How One Antibody Grips a Bacterial Transposase, Mutation by Mutation

The starting design is an antibody Fv, a heavy and a light variable domain, aimed at the transposase for IS3510f, a bacterial protein of the family that moves DNA segments around genomes. Every structure and every binding outcome described here is computed; nothing has been measured in a laboratory. Residues marked H: or L: belong to the binder's heavy or light chain, and residues without a prefix belong to the target. Numbering runs sequentially along each chain.

Target sequence, possibly one domain of the full protein: MSPEHSIDIFLGLDVGKSEHHACALDRDGNKVFDKPLPQLESELAGVFHQLQELGTVLVIVDQPNTIGALPIAVARDCGCEVGYLPGLAMRKAADLYPGRAKTDKRDAFIIADTEASRV

Starting design, heavy then light chain: VH: EVQLVESGGGLVQPGGSLRLSCAASGFTSNTNAMHWVRQAPGKGLEWVAYIYPRTGYASYADSVKGRFTISADTSKNTAYLQMNSLRAEDTAVYYCARRGERIRRGGYYYYPGGLAYWGQGTLVTVSS VL: DIQMTQSPSSLSASVGDRVTITCRASQSNVYKVAWYQQKPGKAPKLLIYSDSNLQSGVPSRFSGSRSGTDFTLTISSLQPEDFATYYCQQASFGTYTFGQGTKVEIK

The predicted pose of the binder on its target:
């Protein structure tokens, strides 16, 4: 597989009302970012751009039908790729990880880790 | 075809100001940052700043924060470095640089890492 | 912040030699290192990006690799045009940092 095809940074985003939980991984599974992001265009763009300096960024959300999601619009405007992890795939992926409690932080990590593990 | 051309260098006294320009041509996309990298005589490379022209987002090296301001005019495909409160240690050749163009393969765009394009540099000399 | 410690600072080698230059990152969250060649009076030229990807137009004798926080540029068979100064560069979250440089001289 040629490296020029590769996504370099996988940003899993658990969309929330006032802020989002975000986890960014590289292809080797190293955490690059693991912090809340406010629902604010300039803050989102800043983080996306900082990640874009590390390589090609795929922003992954678990709810593809979230119409008012500001981060999807900002990611596209910044030139990031956007992907969706359907709810069924999310439930199956969550079953593979230790821990029973669902949290926004855990869900963001699962989103990013699931996509980073694909070929 | 693809070119980056710096201008605006010259001799300036300590405490003075200069504005550098970097004109870009031949690029197909403006989603990548424009960078400034400097090199003092006989020394290594030092990253200075970058700006994403589309959003205006900028980042600076600690050595220049508060003194330098990077900006862009997308209508002219030009980035600027406003340098204020100049010091002798700011003496350097200033290069503008940019990452490689994004590549479309299948359903994705991806961006090569590294600064693939460089100008020829403009010399800034700060001395009394 | 993140330091990139490049070694050696200089080396002497003969045409045909295998040359290895190393950068060590001060933190474990550094990856996707780039390597540049610079000749006197010229702008740097990108050789390797994202640790191991060869830039278009760069000879295949150049290669890059990573092991933990150590990043390596290798020239498998040194040619006369390879005498230059080499820099590694990382893009951490928010900033860029270059190594101090390695001058490769003819023996």
């Amino acid at each position: 597989m040629s490296p020029e095809h590769s996504i370099d940074i996988f940003l899993g985003l658990d969309v929330g009302k006032s802020e989002h939980h975000a986890c960014a991984l590289d292809r080797d599974g190293n955490k690059v970012f693991d912090k809340p992001l406010p629902q604010l265009e300039s803050e989102l763009a800043g983080v996306f751009h900082q990640l874009q300096e590390l390589g090609t960024v795929l922003v992954i959300v678990d709810q593809p039908n979230t119409i008012g999601a500001l981060p999807i619009a900002v990611a596209r405007d910044c030139g990031c790729e956007v992907g969706y992890l359907p709810g069924l795939a999310m439930r199956k992926a969550a079953d593979l990880y230790p821990g029973r409690a669902k949290t926004d932080k855990r869900d963001a990590f699962i989103i990013a880790d699931t996509e980073a593990s694909r070929v | 075809e693809v070119q980056l051309v710096e201008s605006g260098g010259g001799l300036v006294q300590p405490g003075g100001s200069l504005r550098l320009s970097c004109a870009a041509s031949g690029f197909t996309s403006n989603t990548n940052a424009m960078h400034w990298v400097r090199q003092a005589p006989g020394k290594g490379l030092e990253w200075v700043a970058y700006i994403y022209p589309r959003t205006g987002y900028a980042s600076y090296a600690d050595s220049v924060k508060g003194r330098f301001t990077i900006s862009a005019d997308t209508s002219k495909n030009t980035a600027y470095l406003q340098m204020n409160s100049l010091r002798a240690e700011d003496t350097a050749v200033y290069y503008c640089a940019r990452r490689g163009e994004r590549i479309r393969r299948g359903g994705y765009y991806y961006y090569p890492g590294g600064l693939a394009y460089w100008g020829q540099g403009t010399l800034v000399t700060v001395s009394s | 912040d993140i330091q990139m410690t490049q070694s050696p600072s200089s080396l002497s080698a003969s045409v045909g030699d295998r040359v290895t230059i190393t950068c060590r990152a001060s933190q474990s969250n550094v990856y996707k290192v780039a390597w540049y060649q610079q000749k006197p009076g010229k702008a740097p030229k990108l050789l390797i990006y994202s640790d191991s990807n060869l830039q278009s137009g760069v000879p295949s004798r150049f290669s890059g690799s990573r092991s933990g926080t150590d990043f390596t540029l290798t020239i498998s068979s040194l040619q006369p045009e390879d005498f230059a100064t080499y820099y590694c560069q990382q893009a951490s979250f928010g900033t860029y940092t270059f190594g101090q440089g390695t001058k490769v001289e003819i023996k």

In the model, the binder sits over a helix running from about Ala45 to Leu54 and the strands and loops beside it. Glu53 is a busy spot: H:Tyr50, H:Tyr52, H:Arg99, L:Ala91 and L:Tyr96 all meet it. From CDR-H2, H:Tyr57 covers Gly46, His49 and Gln50, while H:Arg54 pairs with Asp77. The long CDR-H3 reaches toward His5, Ile7, Thr56, Gly79 and Glu81. On the light chain, L:Tyr31 rests on Asp26, Val32 and Leu54, and L:Phe93 on Phe33, Gln50 and Leu51. Each step below tests one or two mutations on the best design so far, called the baseline.

1. Would you expect H:Arg99 to Tyr, made together with L:Phe93 to Leu, to loosen this binder's hold on the target? Yes, the prediction is that it loosens by a large margin, so the baseline stays. In CDR-H3, H:Arg99 forms a salt bridge with Glu53 and hydrogen-bonds to the backbone of Gln52; in CDR-L3, L:Phe93 lies against Phe33, Gln50 and Leu51. The model finds no placement of the variant it can trust, so the new contacts cannot be read. Tyrosine carries no positive charge to pair with Glu53, which may contribute, but the two mutations cannot be separated here.

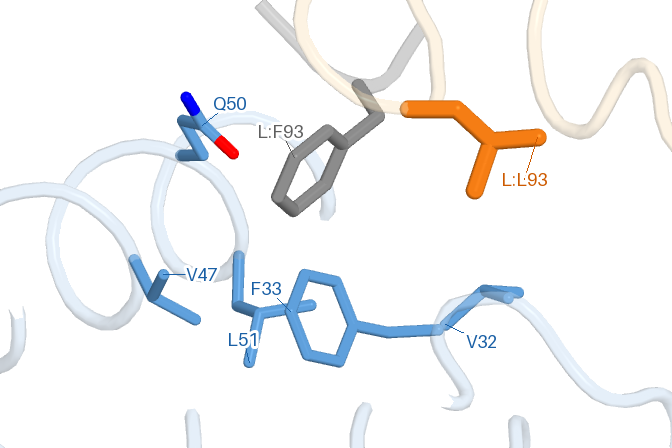
Close-up of L:Phe93 to Leu, with the old side chain in gray, the new one in orange and target residues Val32, Phe33, Val47, Gln50 and Leu51 in blue. Each close-up shows one of several predicted models, with close polar atoms joined by dashes; the text goes by what most predictions agree on, which may be fewer bonds.

2. If H:Tyr50 to Asn and H:Tyr57 to Phe went into the binder together, would the complex with the target be more or less stable? Far less stable, according to the prediction, and the baseline is kept. Both residues are in CDR-H2. H:Tyr50 packs against Glu53, and H:Tyr57 covers Gly46, His49 and Gln50 while hydrogen-bonding to Gln50. Again no reliable placement emerges. Asparagine gives up an aromatic ring and phenylalanine gives up a hydroxyl, so either loss could matter; the pair does not say which.

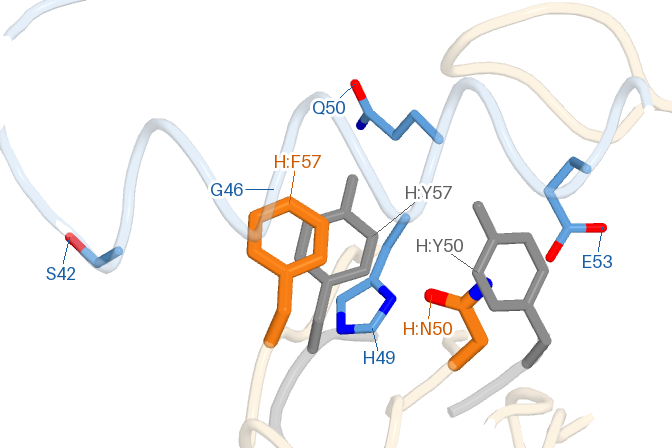
Close-up of H:Tyr57 to Phe and H:Tyr50 to Asn, near target residues Ser42, Gly46, His49, Gln50 and Glu53.

3. Is it correct to say that the L:Val30 to Ser variant outperforms the baseline in binding the target? Correct; it is predicted to bind better, and it becomes the new baseline. In CDR-L1, L:Val30 makes no lasting contact with the target. L:Ser30 hydrogen-bonds to Asp26 and packs against Asp26 and Asn30. A likely reason is polarity: a small hydroxyl suits an acidic, polar patch better than a greasy side chain does.

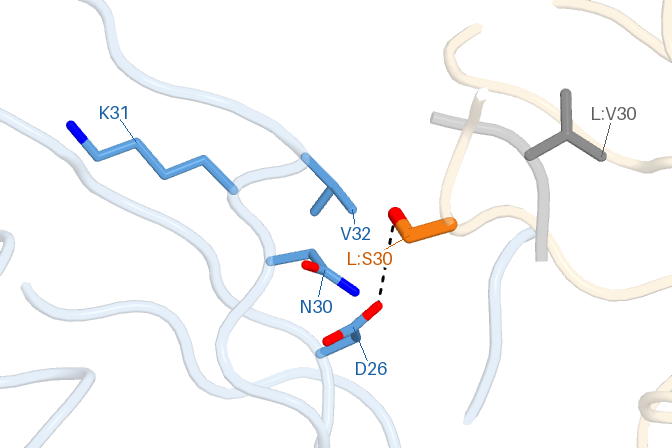
Close-up of L:Val30 to Ser, near target residues Asp26, Asn30, Lys31 and Val32.

4. I would like to ask, if you don't mind, whether H:Tyr111 to Asn is bad news for the binding of the binder. No, it is good news: the prediction improves, and the mutation is carried forward. This CDR-H3 residue holds Thr56 through its own backbone both before and after. As tyrosine, its side chain also hydrogen-bonds to the backbone of Gly79 and packs there; as asparagine, it hydrogen-bonds to the backbone of Gly55 and packs on Thr56. Nearby, H:Arg102 picks up the Gly79 backbone, while H:Arg99 lets go of the Gln52 backbone. Perhaps a compact polar side chain simply fits this loop better than a bulky ring.

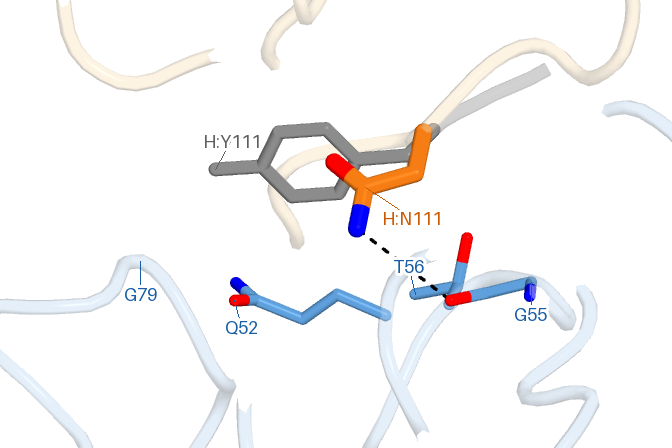
Close-up of H:Tyr111 to Asn, near target residues Gln52, Gly55, Thr56 and Gly79.

5. I am working through a panel of designs and would really appreciate your view: does H:Arg105 to Ile make the binder stick better to the target? No, binding is predicted to stay roughly where it was, and the baseline does not change. In the current baseline this CDR-H3 arginine only grazes His5, whereas isoleucine packs against it. H:Tyr108 also gains a hydrogen bond to the backbone of His5 and contact with Thr56, but H:Arg102 loses its bond to the Gly79 backbone. The gains and the loss may roughly cancel.

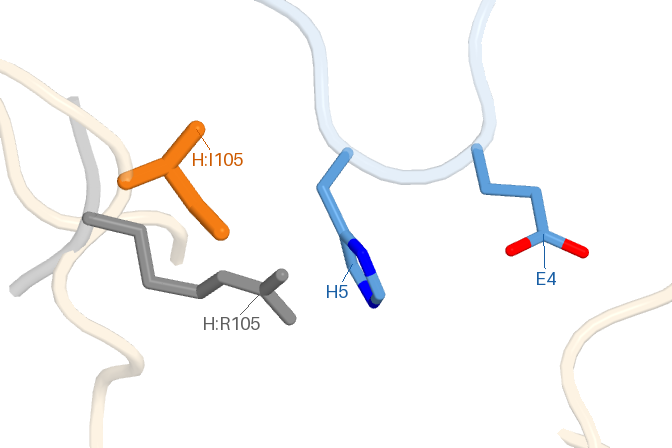
Close-up of H:Arg105 to Ile, near target residues Glu4 and His5.

6. Would you expect H:Tyr57 to Asp to loosen this binder's hold on the target? Yes, it is predicted to loosen it, and the baseline stands. The tyrosine's packing on Gly46, His49 and Gln50 disappears, as does its hydrogen bond to Gln50. H:Asp57 offers a hydrogen bond to His49 instead, but neighboring H:Thr55 loses its own bond to that same histidine. The probable reason is size: a short acidic side chain cannot cover the helix as an aromatic ring does.

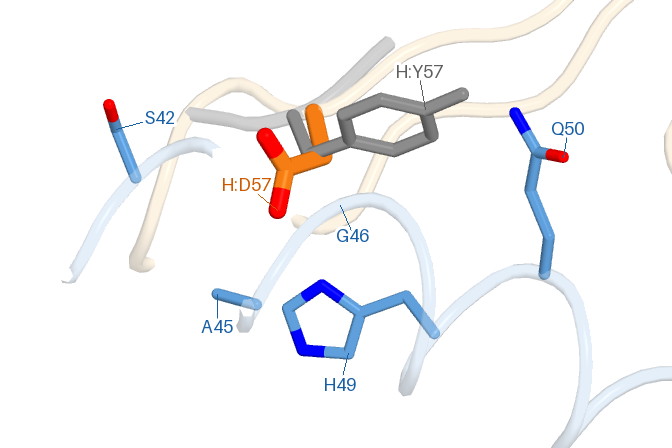
Close-up of H:Tyr57 to Asp, near target residues Ser42, Ala45, Gly46, His49 and Gln50.

7. If H:Arg102 to Tyr and H:Asn111 to Tyr went into the binder together, would the complex with the target be more or less stable? Less stable, the prediction says, so neither is kept. Both are in CDR-H3, and the second undoes step 4. H:Tyr102 has no steady partner where the arginine held the Gly79 backbone, and H:Tyr111 only brushes Asp8, Gly55 and Thr56. New contacts appear elsewhere: H:Arg99 to the Gln52 backbone, L:Ser30 on Asn30 and L:Phe93 on Val47. They seem not to compensate. Step 4 already favored asparagine over tyrosine at 111, but the share owed to position 102 remains unknown.

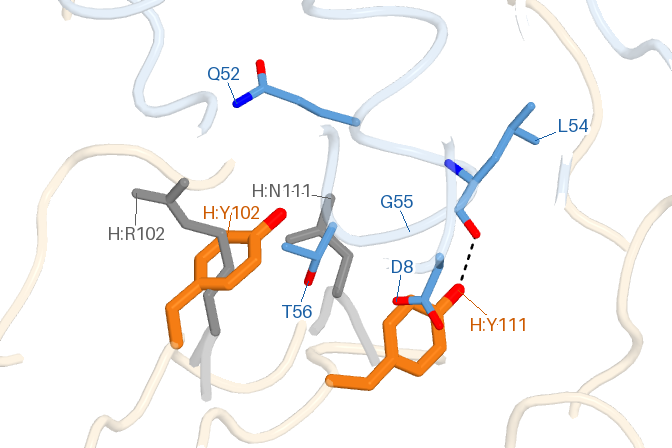
Close-up of H:Asn111 to Tyr and H:Arg102 to Tyr, with the old binder laid onto the new pose, near target residues Asp8, Gln52, Leu54, Gly55 and Thr56.

8. Is it correct to say that the H:Tyr57 to Ser variant outperforms the baseline in binding the target? Incorrect; it is predicted to underperform, and the baseline remains. H:Ser57 just skims Gly46 and His49, and both the broad packing and the hydrogen bond to Gln50 are gone. Serine keeps a hydroxyl but has no ring, which suggests that a hydroxyl alone is not enough here.

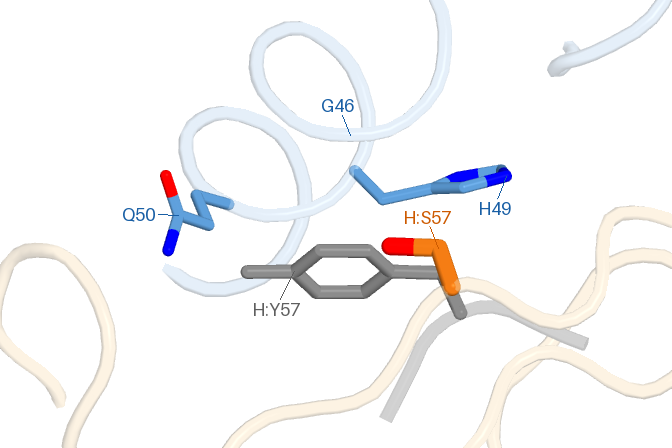
Close-up of H:Tyr57 to Ser, near target residues Gly46, His49 and Gln50.

9. May I ask whether H:Tyr52 to Ser, paired with L:Ala91 to Asn, is bad news for the binding of the binder? Yes, it is very bad news: the predicted loss is large, and the baseline is unchanged. In CDR-H2, H:Tyr52 packs on His49 and Glu53 and hydrogen-bonds to Glu53. In CDR-L3, L:Ala91 makes only light contact with Glu53 and Leu54. The model cannot place this variant dependably. Losing the larger tyrosine contact is a plausible cause, though the pairing leaves that unproven.

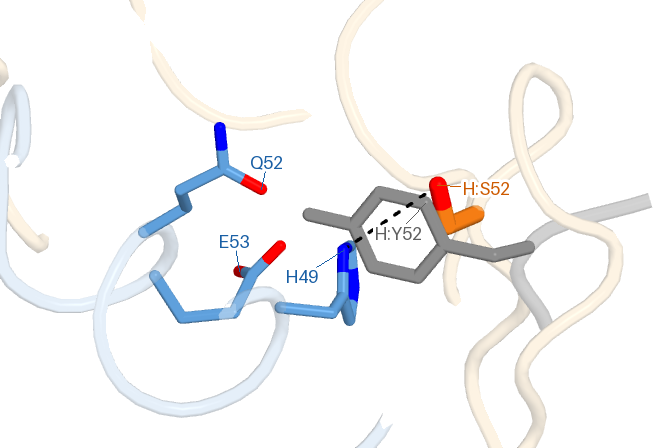
Close-up of H:Tyr52 to Ser, near target residues His49, Gln52 and Glu53.

10. Another from the panel, and again I would value your view: do L:Ala91 to Gly and L:Phe93 to Pro, together, make the binder stick better to the target? No, they are predicted to make binding worse, and the baseline holds. Both are in CDR-L3. L:Gly91 keeps a faint touch on Leu54 only, and L:Pro93 packs on Leu54 instead of Phe33, Gln50 and Leu51. L:Ser30 gains packing on Asn30, while H:Asn111 loses the Gly55 backbone. Proline lacks the aromatic surface of phenylalanine, a likely factor, but this step alone cannot divide the blame.

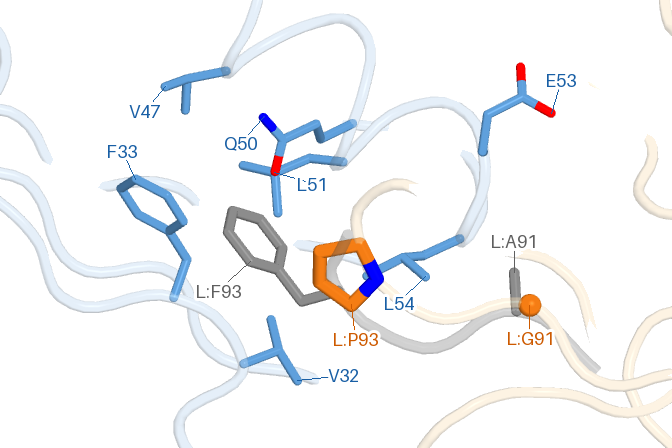
Close-up of L:Phe93 to Pro and L:Ala91 to Gly, near target residues Val32, Phe33, Val47, Gln50, Leu51, Glu53 and Leu54.

11. Would you expect H:Arg105 to Gly, combined with L:Ser92 to Asp, to loosen this binder's hold on the target? Yes, it is predicted to loosen, and the baseline is retained. H:Gly105 touches nothing steadily, and L:Asp92 in CDR-L3 grazes Leu54 much as the serine did. The whole binder shifts, however. H:Tyr108 leaves Ile7 and Glu81, and H:Arg102 leaves the Gly79 backbone; in return, H:Arg99 reaches the Gln52 backbone, H:Arg104 packs on Met1 and H:Tyr109 on Thr56. The direct contacts do not explain why the binder moves, or which mutation is responsible.

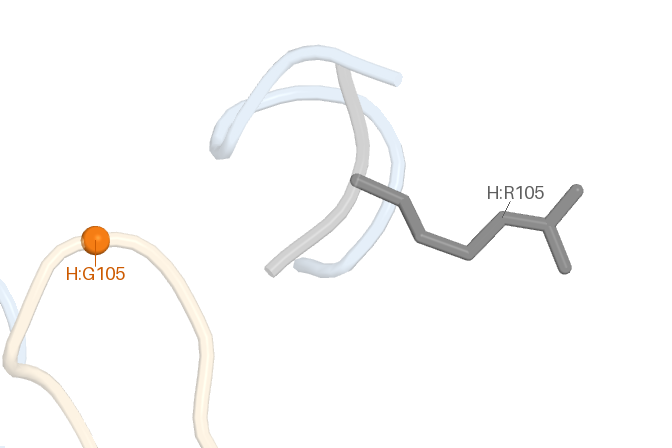
Close-up of H:Arg105 to Gly, with the old binder laid onto the new pose and no target residue close enough to be drawn.

12. If H:Tyr57 to Arg went into the binder, would the complex with the target be more or less stable? Far less stable, by prediction, and the baseline is untouched. The tyrosine's packing on Gly46, His49 and Gln50 and its bond to Gln50 have no readable replacement, because the model offers no dependable placement. Arginine is long enough to reach the helix, but it is charged and not aromatic, which may be why it does not serve here.

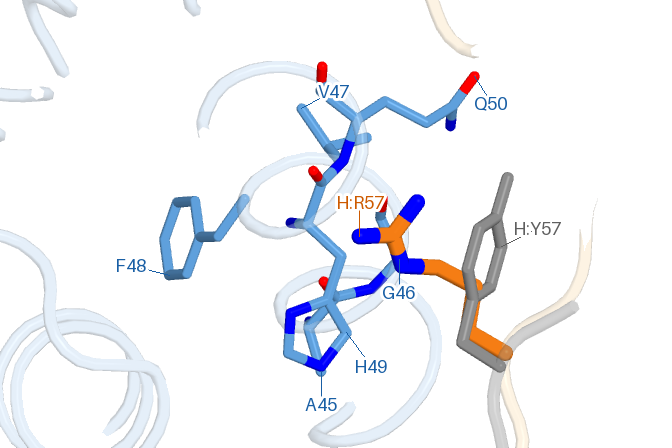
Close-up of H:Tyr57 to Arg, with the variant laid onto the earlier design's pose, near target residues Ala45, Gly46, Val47, Phe48, His49 and Gln50.

13. Is it correct to say that the H:Tyr50 to Arg variant outperforms the baseline in binding the target? Incorrect; it is predicted to fall far short, and the baseline stays. On paper the swap looks sensible, and H:Arg50 does form a salt bridge with Glu53. Yet the binder shifts: H:His35 loses a hydrogen bond to Glu53, H:Tyr52 its packing there and H:Thr55 its bond to His49. H:Arg102 gains the Cys78 backbone, and H:Arg105 gains a salt bridge with Asp8 and packing on Thr56. One new charge pair seemingly cannot repay the disruption around it.

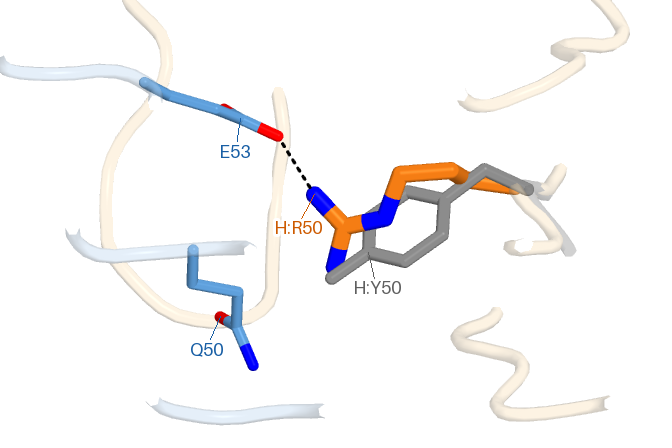
Close-up of H:Tyr50 to Arg, with the old binder laid onto the new pose, near target residues Gln50 and Glu53.

14. Might L:Phe93 to Asn, if you don't mind my asking, be bad news for the binding of the binder? Yes, it is bad news: binding is predicted to be worse, and the baseline is kept. L:Asn93 merely grazes Val32 and Leu54, where the phenylalanine packed on Phe33, Gln50 and Leu51. H:Asn111 also loses the Gly55 backbone. This time the mutation stands alone, and the likely reason is that a small polar side chain is a poor match for a largely hydrophobic surface.

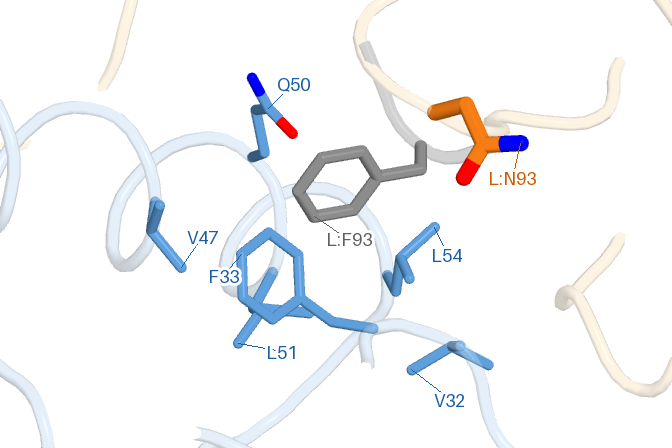
Close-up of L:Phe93 to Asn, near target residues Val32, Phe33, Val47, Gln50, Leu51 and Leu54.

15. One more opinion, please: do H:Arg105 to Tyr and H:Gly113 to Ile, together, make the binder stick better to the target? Yes, they are predicted to improve binding, and both enter the baseline. Both are in CDR-H3. H:Tyr105 packs on His5, which the arginine only grazed, and H:Ile113 packs on Leu54 and Gly55, where glycine had no steady contact. On the light chain, L:Ser30 adds a backbone hydrogen bond to Asp26 and a side-chain one to the backbone of Arg27, and L:Asn53 bonds to the backbone of Glu4. Hydrophobic isoleucine beside Leu54 makes chemical sense, but the gain belongs to the pair.

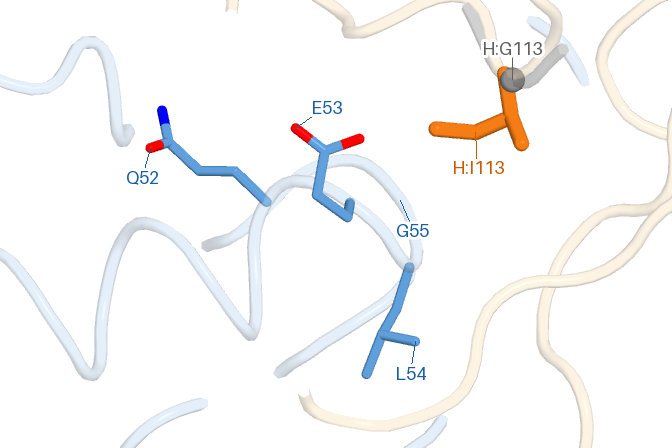
Close-up of H:Gly113 to Ile, near target residues Gln52, Glu53, Leu54 and Gly55.

The design from step 15 is the overall best, and its predicted binding is far better than the start's. It carries four mutations: L:Val30 to Ser, H:Tyr111 to Asn, H:Arg105 to Tyr and H:Gly113 to Ile.

Final design, heavy then light chain: VH: EVQLVESGGGLVQPGGSLRLSCAASGFTSNTNAMHWVRQAPGKGLEWVAYIYPRTGYASYADSVKGRFTISADTSKNTAYLQMNSLRAEDTAVYYCARRGERIRYGGYYYNPIGLAYWGQGTLVTVSS VL: DIQMTQSPSSLSASVGDRVTITCRASQSNSYKVAWYQQKPGKAPKLLIYSDSNLQSGVPSRFSGSRSGTDFTLTISSLQPEDFATYYCQQASFGTYTFGQGTKVEIK

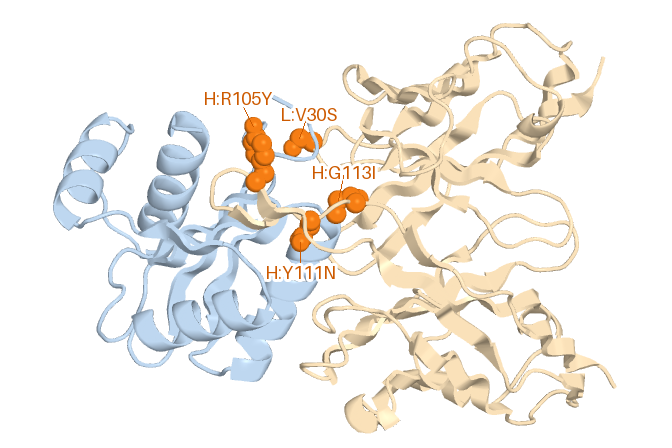
The whole final complex, with the target in pale blue, the binder in pale orange and the side chains that differ from the start as orange spheres.

What does this target want from a binder? The predictions favor an aromatic side chain with a hydroxyl at H:57, over Gly46, His49 and Gln50: aspartate, serine and arginine all do worse there alone, and phenylalanine does worse alongside a second mutation. They favor tyrosine at H:50, where even an arginine that pairs with Glu53 costs a great deal. At L:93 they favor phenylalanine against Phe33, Gln50 and Leu51; asparagine alone is worse, and leucine and proline are worse in company. Tyrosine at H:52 and arginine at H:99, both meeting Glu53, look important, but each was tested only in a pair. Small polar side chains suit two places: serine at L:30, by Asp26, and asparagine at H:111, by Gly55 and Thr56. Near His5, H:105 tolerates isoleucine; tyrosine there arrived with isoleucine at H:113, so their separate worth is open. H:Arg54 with Asp77 and L:Tyr96 with Glu53 were never varied, so their value is only suggested by their contacts. Above all, avoid trimming the aromatic residues that cover the helix, and do not assume that an added charge facing Glu53 will pay for the neighbors it disturbs.